# Mutating a minibinder against a TonB-dependent receptor-like barrel

The target is a TonB-dependent receptor-like beta-barrel domain-containing protein from Enterobacteriaceae.

Target sequence: MTGPISHLSTVITVINLSDRHSQSERDDKEFTWRGGVNYLFDNGVTPYFSYSESFEPASQTDANGDLFAPSKGKQYEVGVKYVPEDRPIVVTGALYQLTKTNNLMADPNGSLFSVEGGEIRARGVELEAKAALSASVNLVGSYTYTDAEYTTDTNYKGNTPAQVPKHMASLWADYTFFDGPLSGLTLGTGGRT

Starting binder sequence: MPDIPPTPEQLREALRLMVELARSDDPEAFERLTPRQQQLARFAFRFYGDEADEFLAFYRRYQ

Computed backbone of the complex, before any changes:
């Protein structure tokens, strides 16, 4: 028998001042942070929320020869992790949104140079489950659905970026030896679509 | 150890051993375990290690 007993866990990792140099001698200092909260119930259910930031340095220059500012990523995630004490399973389900801002896009005035200010948003669902089917056999499966679109772009607003697959799934299985001369060895195999 | 899923009692023991070993400063702590306890600990580190790293409260459940 289990009842709810509250366990609050907060992880806040603050920082990074990133200092990156380009071929065009641009110094950028960017502050990023990430944080999250979770709440662990006694039955193994853990709702959580997280936020994280990232930067991606530019590799192109504007019409004046100056390097563009970095693009910025912001990711929100809300989910539930289930880790019961009486069965060897772990199940995670999450909804996420990633927004990349200040991407380069075609100049609306028709020049051959890019301009800043593009934005791409990806929203999706992630599901992952792992289970020990026996003491030796572990199985991990995952599925991700991603709906990505240009939210600001000179030509492609509303379109799906070509390099973001909408559906992804994977399966991994491994076997660990407990007895004999191979004790401790793990062999694994898996695939992804 | 039979090749079946761990029982609830074995699973709790495996988790307790994992936490005990993770907190120990003794490099020989694992070797002092019985062979069965070593198997349970290896299972727990393989199966739960990532979850324990992500959720600090996870360890408090098994203190």
């Amino acid at each position: 028998m289990t009842g709810p007993i509250s366990h609050l866990s907060t992880v806040i990792t603050v920082i990074n001042l990133s200092d990156r140099h380009s071929q065009s001698e641009r110094d950028d200092k960017e502050f990023t942070w990430r944080g999250g909260v979770n709440y662990l119930f006694d039955n193994g259910v853990t709702p959580y929320f997280s936020y994280s930031e990232s930067f991606e340095p530019a590799s192109q220059t504007d019409a004046n020869g100056d390097l563009f500012a970095p693009s910025k990523g912001k990711q929100y995630e809300v989910g539930v992790k289930y880790v019961p004490e009486d069965r060897p399973i772990v199940v995670t389900g999450a909804l996420y949104q990633l927004t990349k801002t200040n991407n380069l896009m075609a100049d609306p005035n028709g020049s051959l140079f890019s301009v800043e200010g593009g934005e791409i948003r990806a929203r999706g669902v992630e599901l992952e489950a792992k289970a020990a089917l026996s003491a030796s056999v572990n199985l991990v499966g995952s599925y991700t659905y991603t709906d990505a679109e240009y939210t600001t772009d000179t030509n492609y607003k509303g379109n799906t970026p070509a390099q973001v697959p909408k559906h992804m799934a994977s399966l991994w299985a491994d076997y660990t030896f407990f007895d004999g001369p191979l004790s401790g060895l793990t062999l694994g195999t898996g695939g992804r679509t | 150890m039979p090749d079946i899923p761990p029982t609830p009692e074995q699973l709790r023991e495996a988790l307790r051993l994992m936490v005990e070993l993770a907190r120990s400063d003794d490099p020989e702590a694992f070797e002092r375990l019985t062979p069965r306890q070593q198997q349970l600990a290896r299972f727990a580190f393989r199966f739960y290690g990532d979850e324990a790293d992500e959720f600090l409260a996870f360890y408090r459940r098994y203190q």

All structures and binding outcomes here are computed predictions, not measurements.

## Binder helix 3 and the target's strands

Mutant 1 carries p.Phe47Tyr and p.Tyr48Leu in helix 3. In the parent, initially the starting design, Phe47 lies against target Pro88 to Val90 and Lys130 to Ala132, and Tyr48 against target Val83 and Val90. Set against the parent, the mutant's predicted binding is far inferior. It cannot be placed reliably, so contacts offer no explanation. An added hydroxyl or a lost ring may suit this largely nonpolar patch poorly.

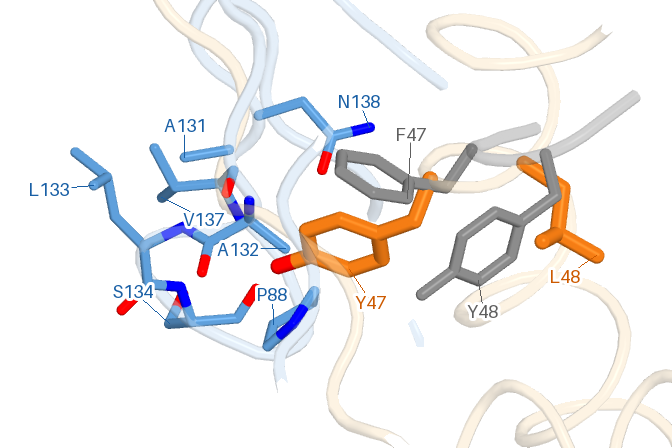
Mutations p.Phe47Tyr and p.Tyr48Leu, overlaid on the parent's pose near target Pro88 and Ala132, with old side chains gray, new ones orange and target residues blue. Throughout, dashed lines are the polar contacts of just the one model drawn; some don't hold up in repeat predictions, and the text doesn't count them.

Mutant 2 combines p.Phe47Leu, p.Glu51Ser and p.Ala57Glu. Near Phe47, loop residue Glu51 forms salt bridges with target Lys81 and Lys130, while Ala57 in helix 4 grazes target Leu40. The computed outcome, relative to the parent, is a loss. The binder shifts, Leu47 loses target Ile89 and Ala132, Ser51 only hydrogen-bonds to target Lys81, and Glu57 finds no lasting partner. Reduced packing and lost charge pairing may both contribute.

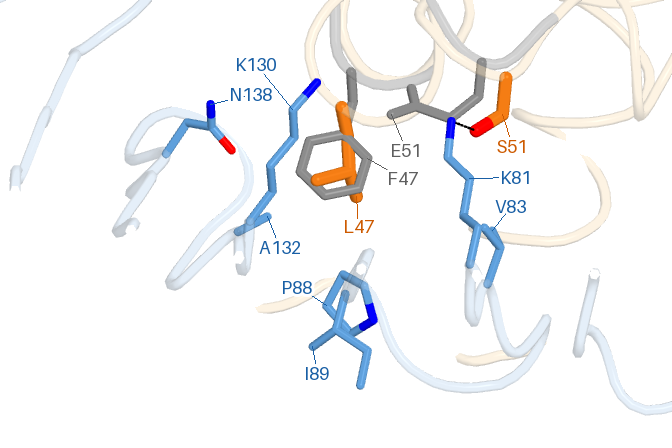
Mutations p.Phe47Leu and p.Glu51Ser with target Lys81, Pro88 and Lys130.

## Around target Glu85 and Phe178

Mutant 3 carries p.Pro8Lys, p.Gln39Ala and p.Tyr62Phe. Pro8 in helix 1 rests on target Asp86, Gln39 in helix 3 meets target Phe178 and Asp179, and Tyr62 in the tail touches target Glu85. Against the parent, it loses on predicted affinity. Lys8 and Phe62 keep the old partners, but Ala39 disengages, and the binder's N-terminal loop loses hydrogen bonds to the target backbone. Those losses plausibly account for the decline.

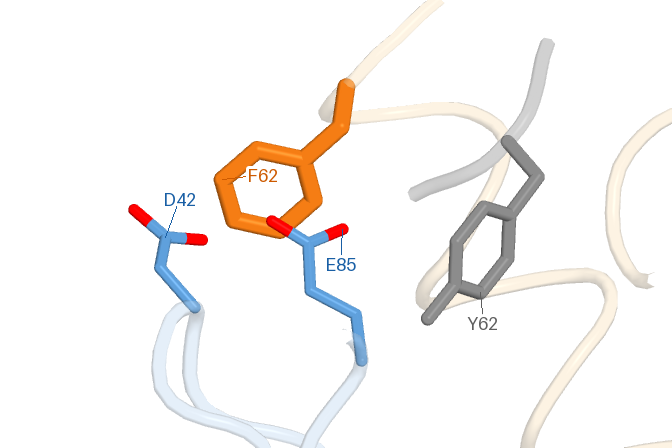
Mutation p.Tyr62Phe near target Asp42 and Glu85, with the parent overlaid on the mutant's pose.

Mutant 4 alters helix 1 with p.Pro8His and p.Arg12Leu. Pro8 touches target Asp86, and Arg12 pairs with target Glu85. If these mutations are made, binding is expected to be poorer. The modelled placement is uncertain, although removing a positive charge beside an acidic loop is a possible cause.

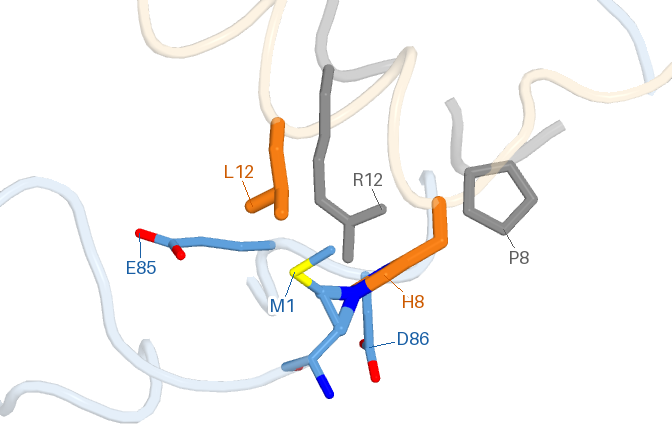
Mutations p.Pro8His and p.Arg12Leu with target Glu85 and Asp86.

Mutant 5 combines p.Arg46Glu, p.Ala57Met and p.Tyr62Val. Arg46 in helix 3 forms a salt bridge with target Asp174 and a hydrogen bond with Thr176; Ala57 grazes target Leu40, and Tyr62 rests on target Glu85. Were the parent to take these on, the predicted result would be a loss of binding. The binder moves, Glu46 and Val62 make only glancing contacts, and Met57 makes none that persist. Repulsion between Glu46 and target Asp174 is a likely contributor.

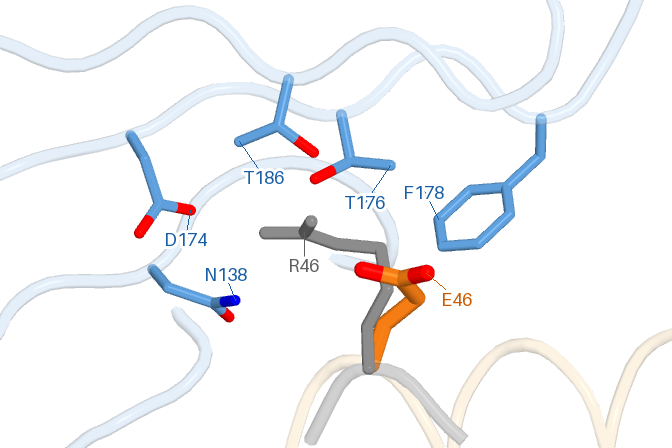
Mutation p.Arg46Glu with target Asp174, Thr176 and Thr186.

Mutant 6 carries p.Gln39Phe and p.Phe43Lys in helix 3. Gln39 contacts target Phe178 and Asp179, and Phe43 covers target Ala132. Compared with the parent, its modelled binding proves far inferior. No dependable arrangement emerges, so the cause is open, but burying a lysine's charge against a nonpolar surface could be costly.

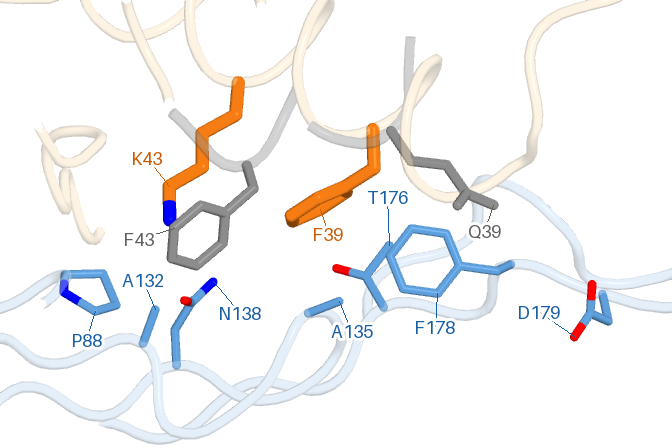
Mutations p.Gln39Phe and p.Phe43Lys with target Ala132, Phe178 and Asp179.

Mutant 7 combines p.Leu11Val, p.Phe30Tyr and p.Phe58Arg. Leu11 in helix 1 lies along target Glu85 to Pro88, Phe30 in helix 2 has no stable target partner, and Phe58 in helix 4 brushes target Leu40 and Val83. The predicted outcome against the parent is a gain, and this mutant becomes the parent. Val11 retains target Asp86 to Pro88, and Tyr30 stays unengaged. Arg58 leans on target Leu40, hydrogen-bonds to the Val83 backbone and pairs with Glu85. Arginine's long stem and charged tip seem suited to this mixed surface, though its contribution is not isolated.

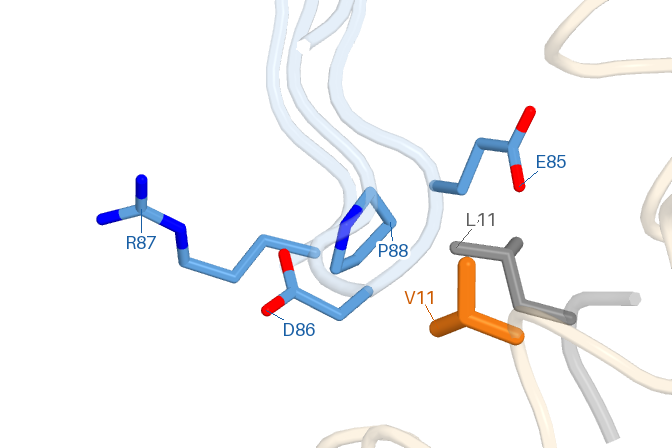
Mutation p.Leu11Val with target Glu85, Asp86, Arg87 and Pro88.

## The binder's N-terminal loop and helices 3 and 4

Mutant 8 carries p.Met1Gly and p.Phe47Leu. Binder Met1 touches target Ala135, and Phe47 spans the strands around target Ile89 and Ala131. Against the parent, it loses on computed affinity. Gly1 lets go, and Leu47 misses target Ile89, Val90 and Ala132. A new salt bridge from binder Asp50 to target Lys130 apparently cannot make up for the lost packing.

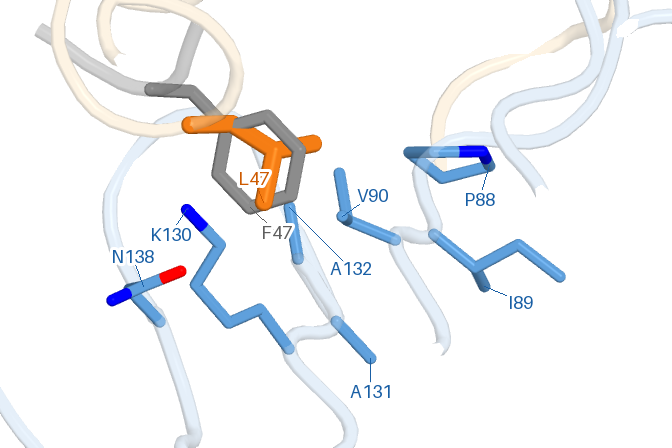
Mutation p.Phe47Leu with target Pro88 to Val90 and Lys130 to Ala132.

Mutant 9 carries p.Pro6Leu and p.Gln39Ile. Loop residue Pro6 sits on target Pro88 and Ser134, while Gln39 has no lasting contact in this parent. With these mutations, binding is predicted to be better, and both are carried forward. Leu6 additionally reaches target Ala135, Ile39 meets target Phe178, and binder Ile4 regains a backbone hydrogen bond to target Ala135. Either larger nonpolar contact could be responsible.

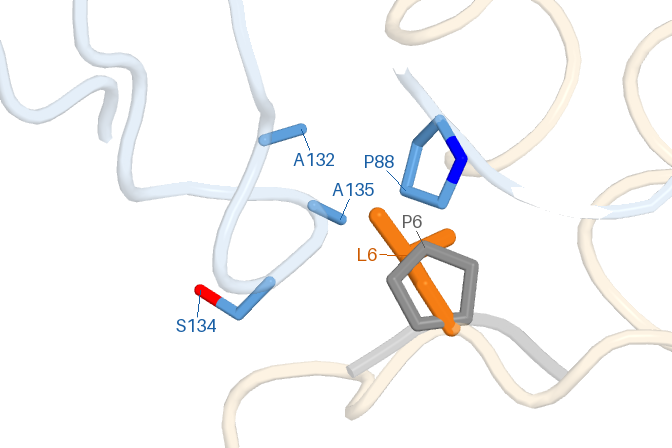
Mutation p.Pro6Leu with target Pro88, Ser134 and Ala135.

Mutant 10 carries p.Ile4His and p.Ala57Tyr. Ile4 bonds backbone to backbone with target Ala135, and Ala57 skims target Leu40. Were the parent to adopt both, the expected result would be improved binding, so both are kept. Tyr57 settles against target Leu40. His4 makes only slight contact, while binder Pro2 now forms backbone hydrogen bonds along target Ser134 to Ser136. The ring's reach, the rearranged loop or both may help.

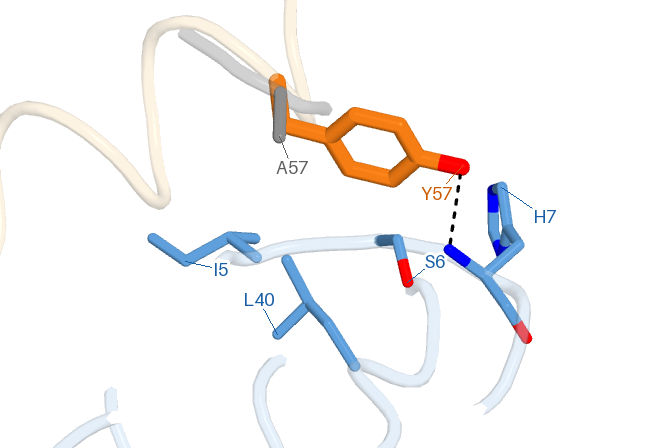
Mutation p.Ala57Tyr with target Ser6, His7 and Leu40.

## The centre and rim of the interface

Mutant 11 alters helix 3 with p.Arg42Gln and p.Phe43Met. Arg42 lies against target Phe178, and Phe43 against target Ala132 and Ala135. Set beside the parent, its predicted binding is indistinguishable, and the parent stays. Gln42 keeps target Phe178, and Met43 keeps target Ala135 but not Ala132. Position 42 seems not to need a charge, and methionine may be nonpolar enough for position 43.

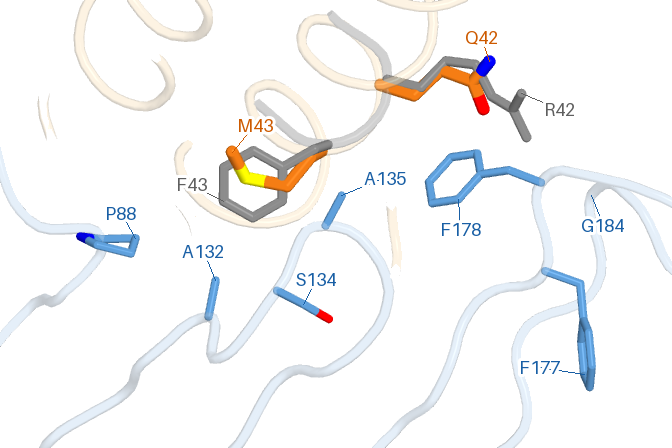
Mutations p.Arg42Gln and p.Phe43Met with target Ala132, Ala135 and Phe178.

Mutant 12 carries p.Arg12Asn and p.Phe47Leu. Arg12 now only brushes target Glu85 and Asp86, whereas Phe47 covers target Pro88, Ile89, Lys130 to Ala132 and Asn138. With the parent as reference, the modelled outcome is a loss. Asn12 remains marginal, and Leu47 gives up target Ile89, Ala132 and Asn138. Leucine here has accompanied a decline with each set of partner mutations, suggesting that the broad phenyl ring matters.

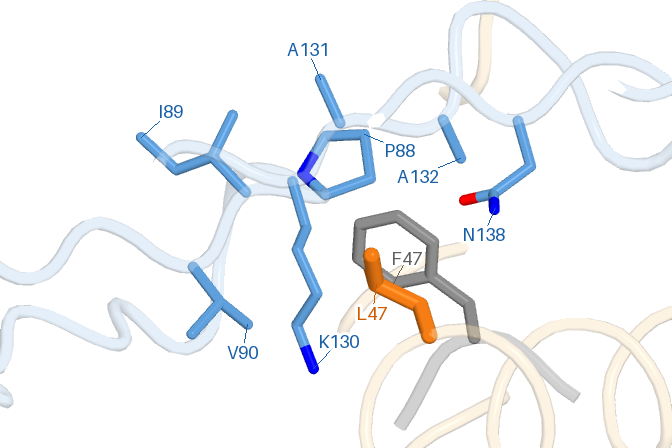
Mutation p.Phe47Leu with target Ile89, Ala132 and Asn138.

Mutant 13 carries p.His4Glu and p.Glu51Ser. His4 skims target Leu133 to Ala135, and Glu51 pairs with target Lys81 and Lys130. Against the parent, it ties on predicted affinity and is not retained. Glu4 stays peripheral, and Ser51 hydrogen-bonds to target Lys81. The Glu51 salt bridges appear dispensable in this background, which hints that the other mutations caused mutant 2's decline.

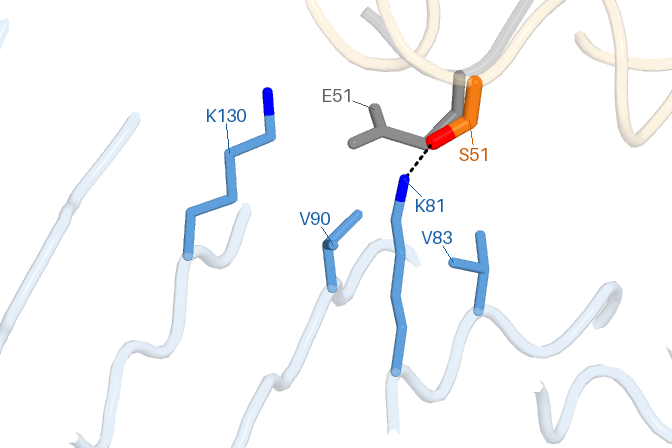
Mutation p.Glu51Ser with target Lys81, Val83, Val90 and Lys130.

Mutant 14 combines p.Met1Gly, p.Pro8Gly and p.Arg42Gln. Binder Met1 now lacks a stable partner, Pro8 touches target Asp86, and Arg42 touches target Phe178. If these are made, binding is expected to be comparable, leaving the parent in place. Gly1 stays free, Gly8 hardly reaches the acidic loop, and Gln42 preserves its contact. These side chains probably contribute little, although a new salt bridge from binder Arg12 to target Asp86 may mask a cost.

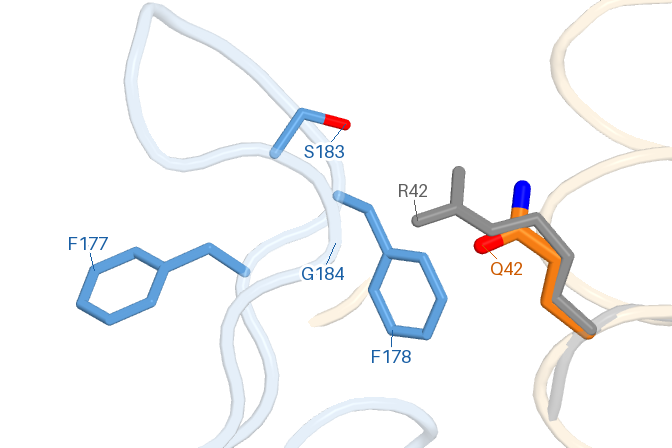
Mutation p.Arg42Gln with target Phe177, Phe178 and Ser183.

## Binder helix 4 and Phe43

Mutant 15 combines p.Phe43Ile, p.Glu54Leu and p.Tyr57Ala. Phe43 covers target Ala132 and Ala135; in helix 4, Glu54 pairs with target Lys81 and Tyr57 rests on target Leu40. Were the parent to take these on, the computed result would be weaker binding. Ile43 trades target Ala132 for Phe178, Leu54 meets target Thr46 instead of Lys81, and Ala57 loses target Leu40. Binder Pro2 also loses its backbone bonds. Mutant 14 sheds the Glu54 salt bridge without a predicted penalty, so the other losses may matter more.

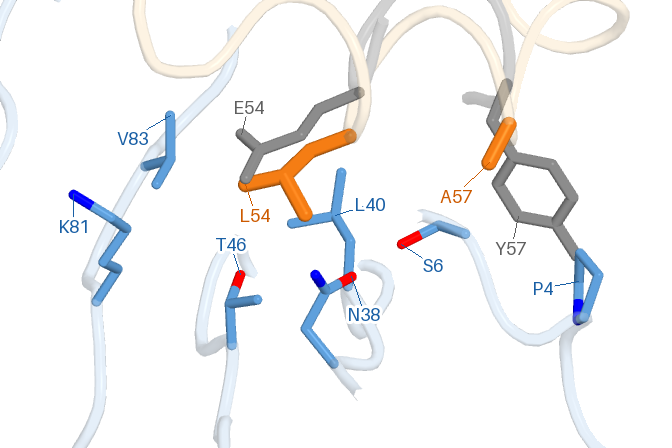
Mutations p.Glu54Leu and p.Tyr57Ala with target Leu40, Thr46 and Lys81.

Mutant 16 carries p.Phe43Met and p.Arg58Asn. Phe43 covers target Ala132 and Ala135, while Arg58 lies on target Leu40 and bonds to the Val83 backbone. Set against the parent, its predicted binding is far inferior. Met43 keeps only target Ala135, and Asn58 touches target Leu40 without making the backbone bond. Since mutant 11 tolerates Met43, the likelier cause is an asparagine too short to replace arginine.

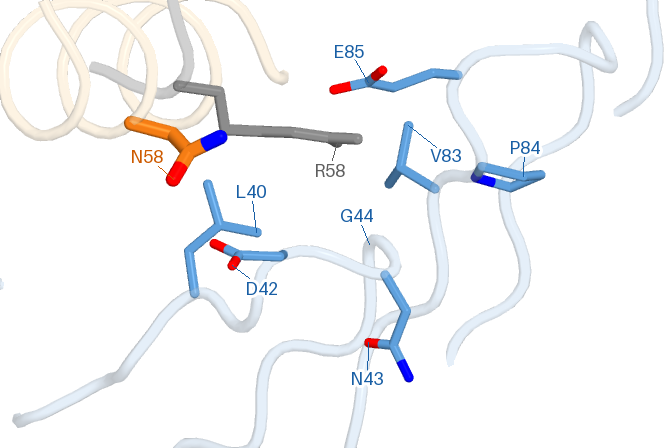
Mutation p.Arg58Asn with target Leu40, Val83 and Glu85.

## The whole interface

The best design is mutant 10, predicted to bind far better than the start. It carries p.Ile4His, p.Pro6Leu, p.Leu11Val, p.Phe30Tyr, p.Gln39Ile, p.Ala57Tyr and p.Phe58Arg.

Final binder sequence: MPDHPLTPEQVREALRLMVELARSDDPEAYERLTPRQQILARFAFRFYGDEADEFLYRYRRYQ

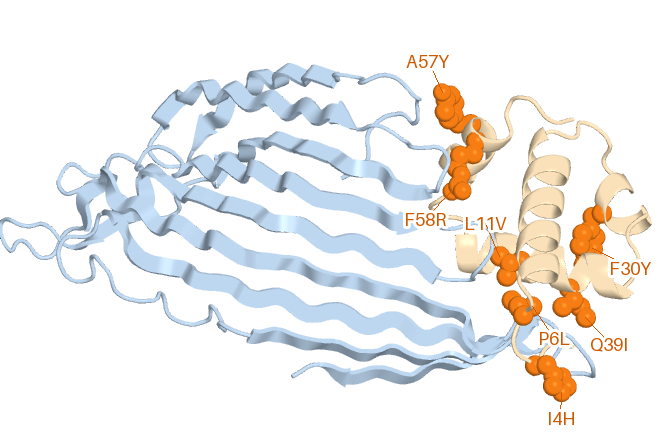
The final complex, with the target pale blue, the binder pale orange and side chains that differ from the start as orange spheres.

The predictions favor a nonpolar centre: binder Phe47 across the target strands at Ile89 and Ala131, Tyr48 on target Val83, and phenylalanine or perhaps methionine at position 43. Around it, they favor arginine at binder position 46, facing target Asp174, and at 58, reaching the target's Val83 backbone. They also favor substantial packing side chains at the edges, with Leu6 by target Ala135, Ile39 on target Phe178 and Tyr57 on target Leu40.

Binder positions 1, 4, 42 and 51 appear more permissive. The changes to avoid are leucine at 47, the Tyr47 and Leu48 pair, lysine at 43, an acid at 46 and short side chains at 57 or 58. Because every mutant combines mutations, each single-position preference remains an inference.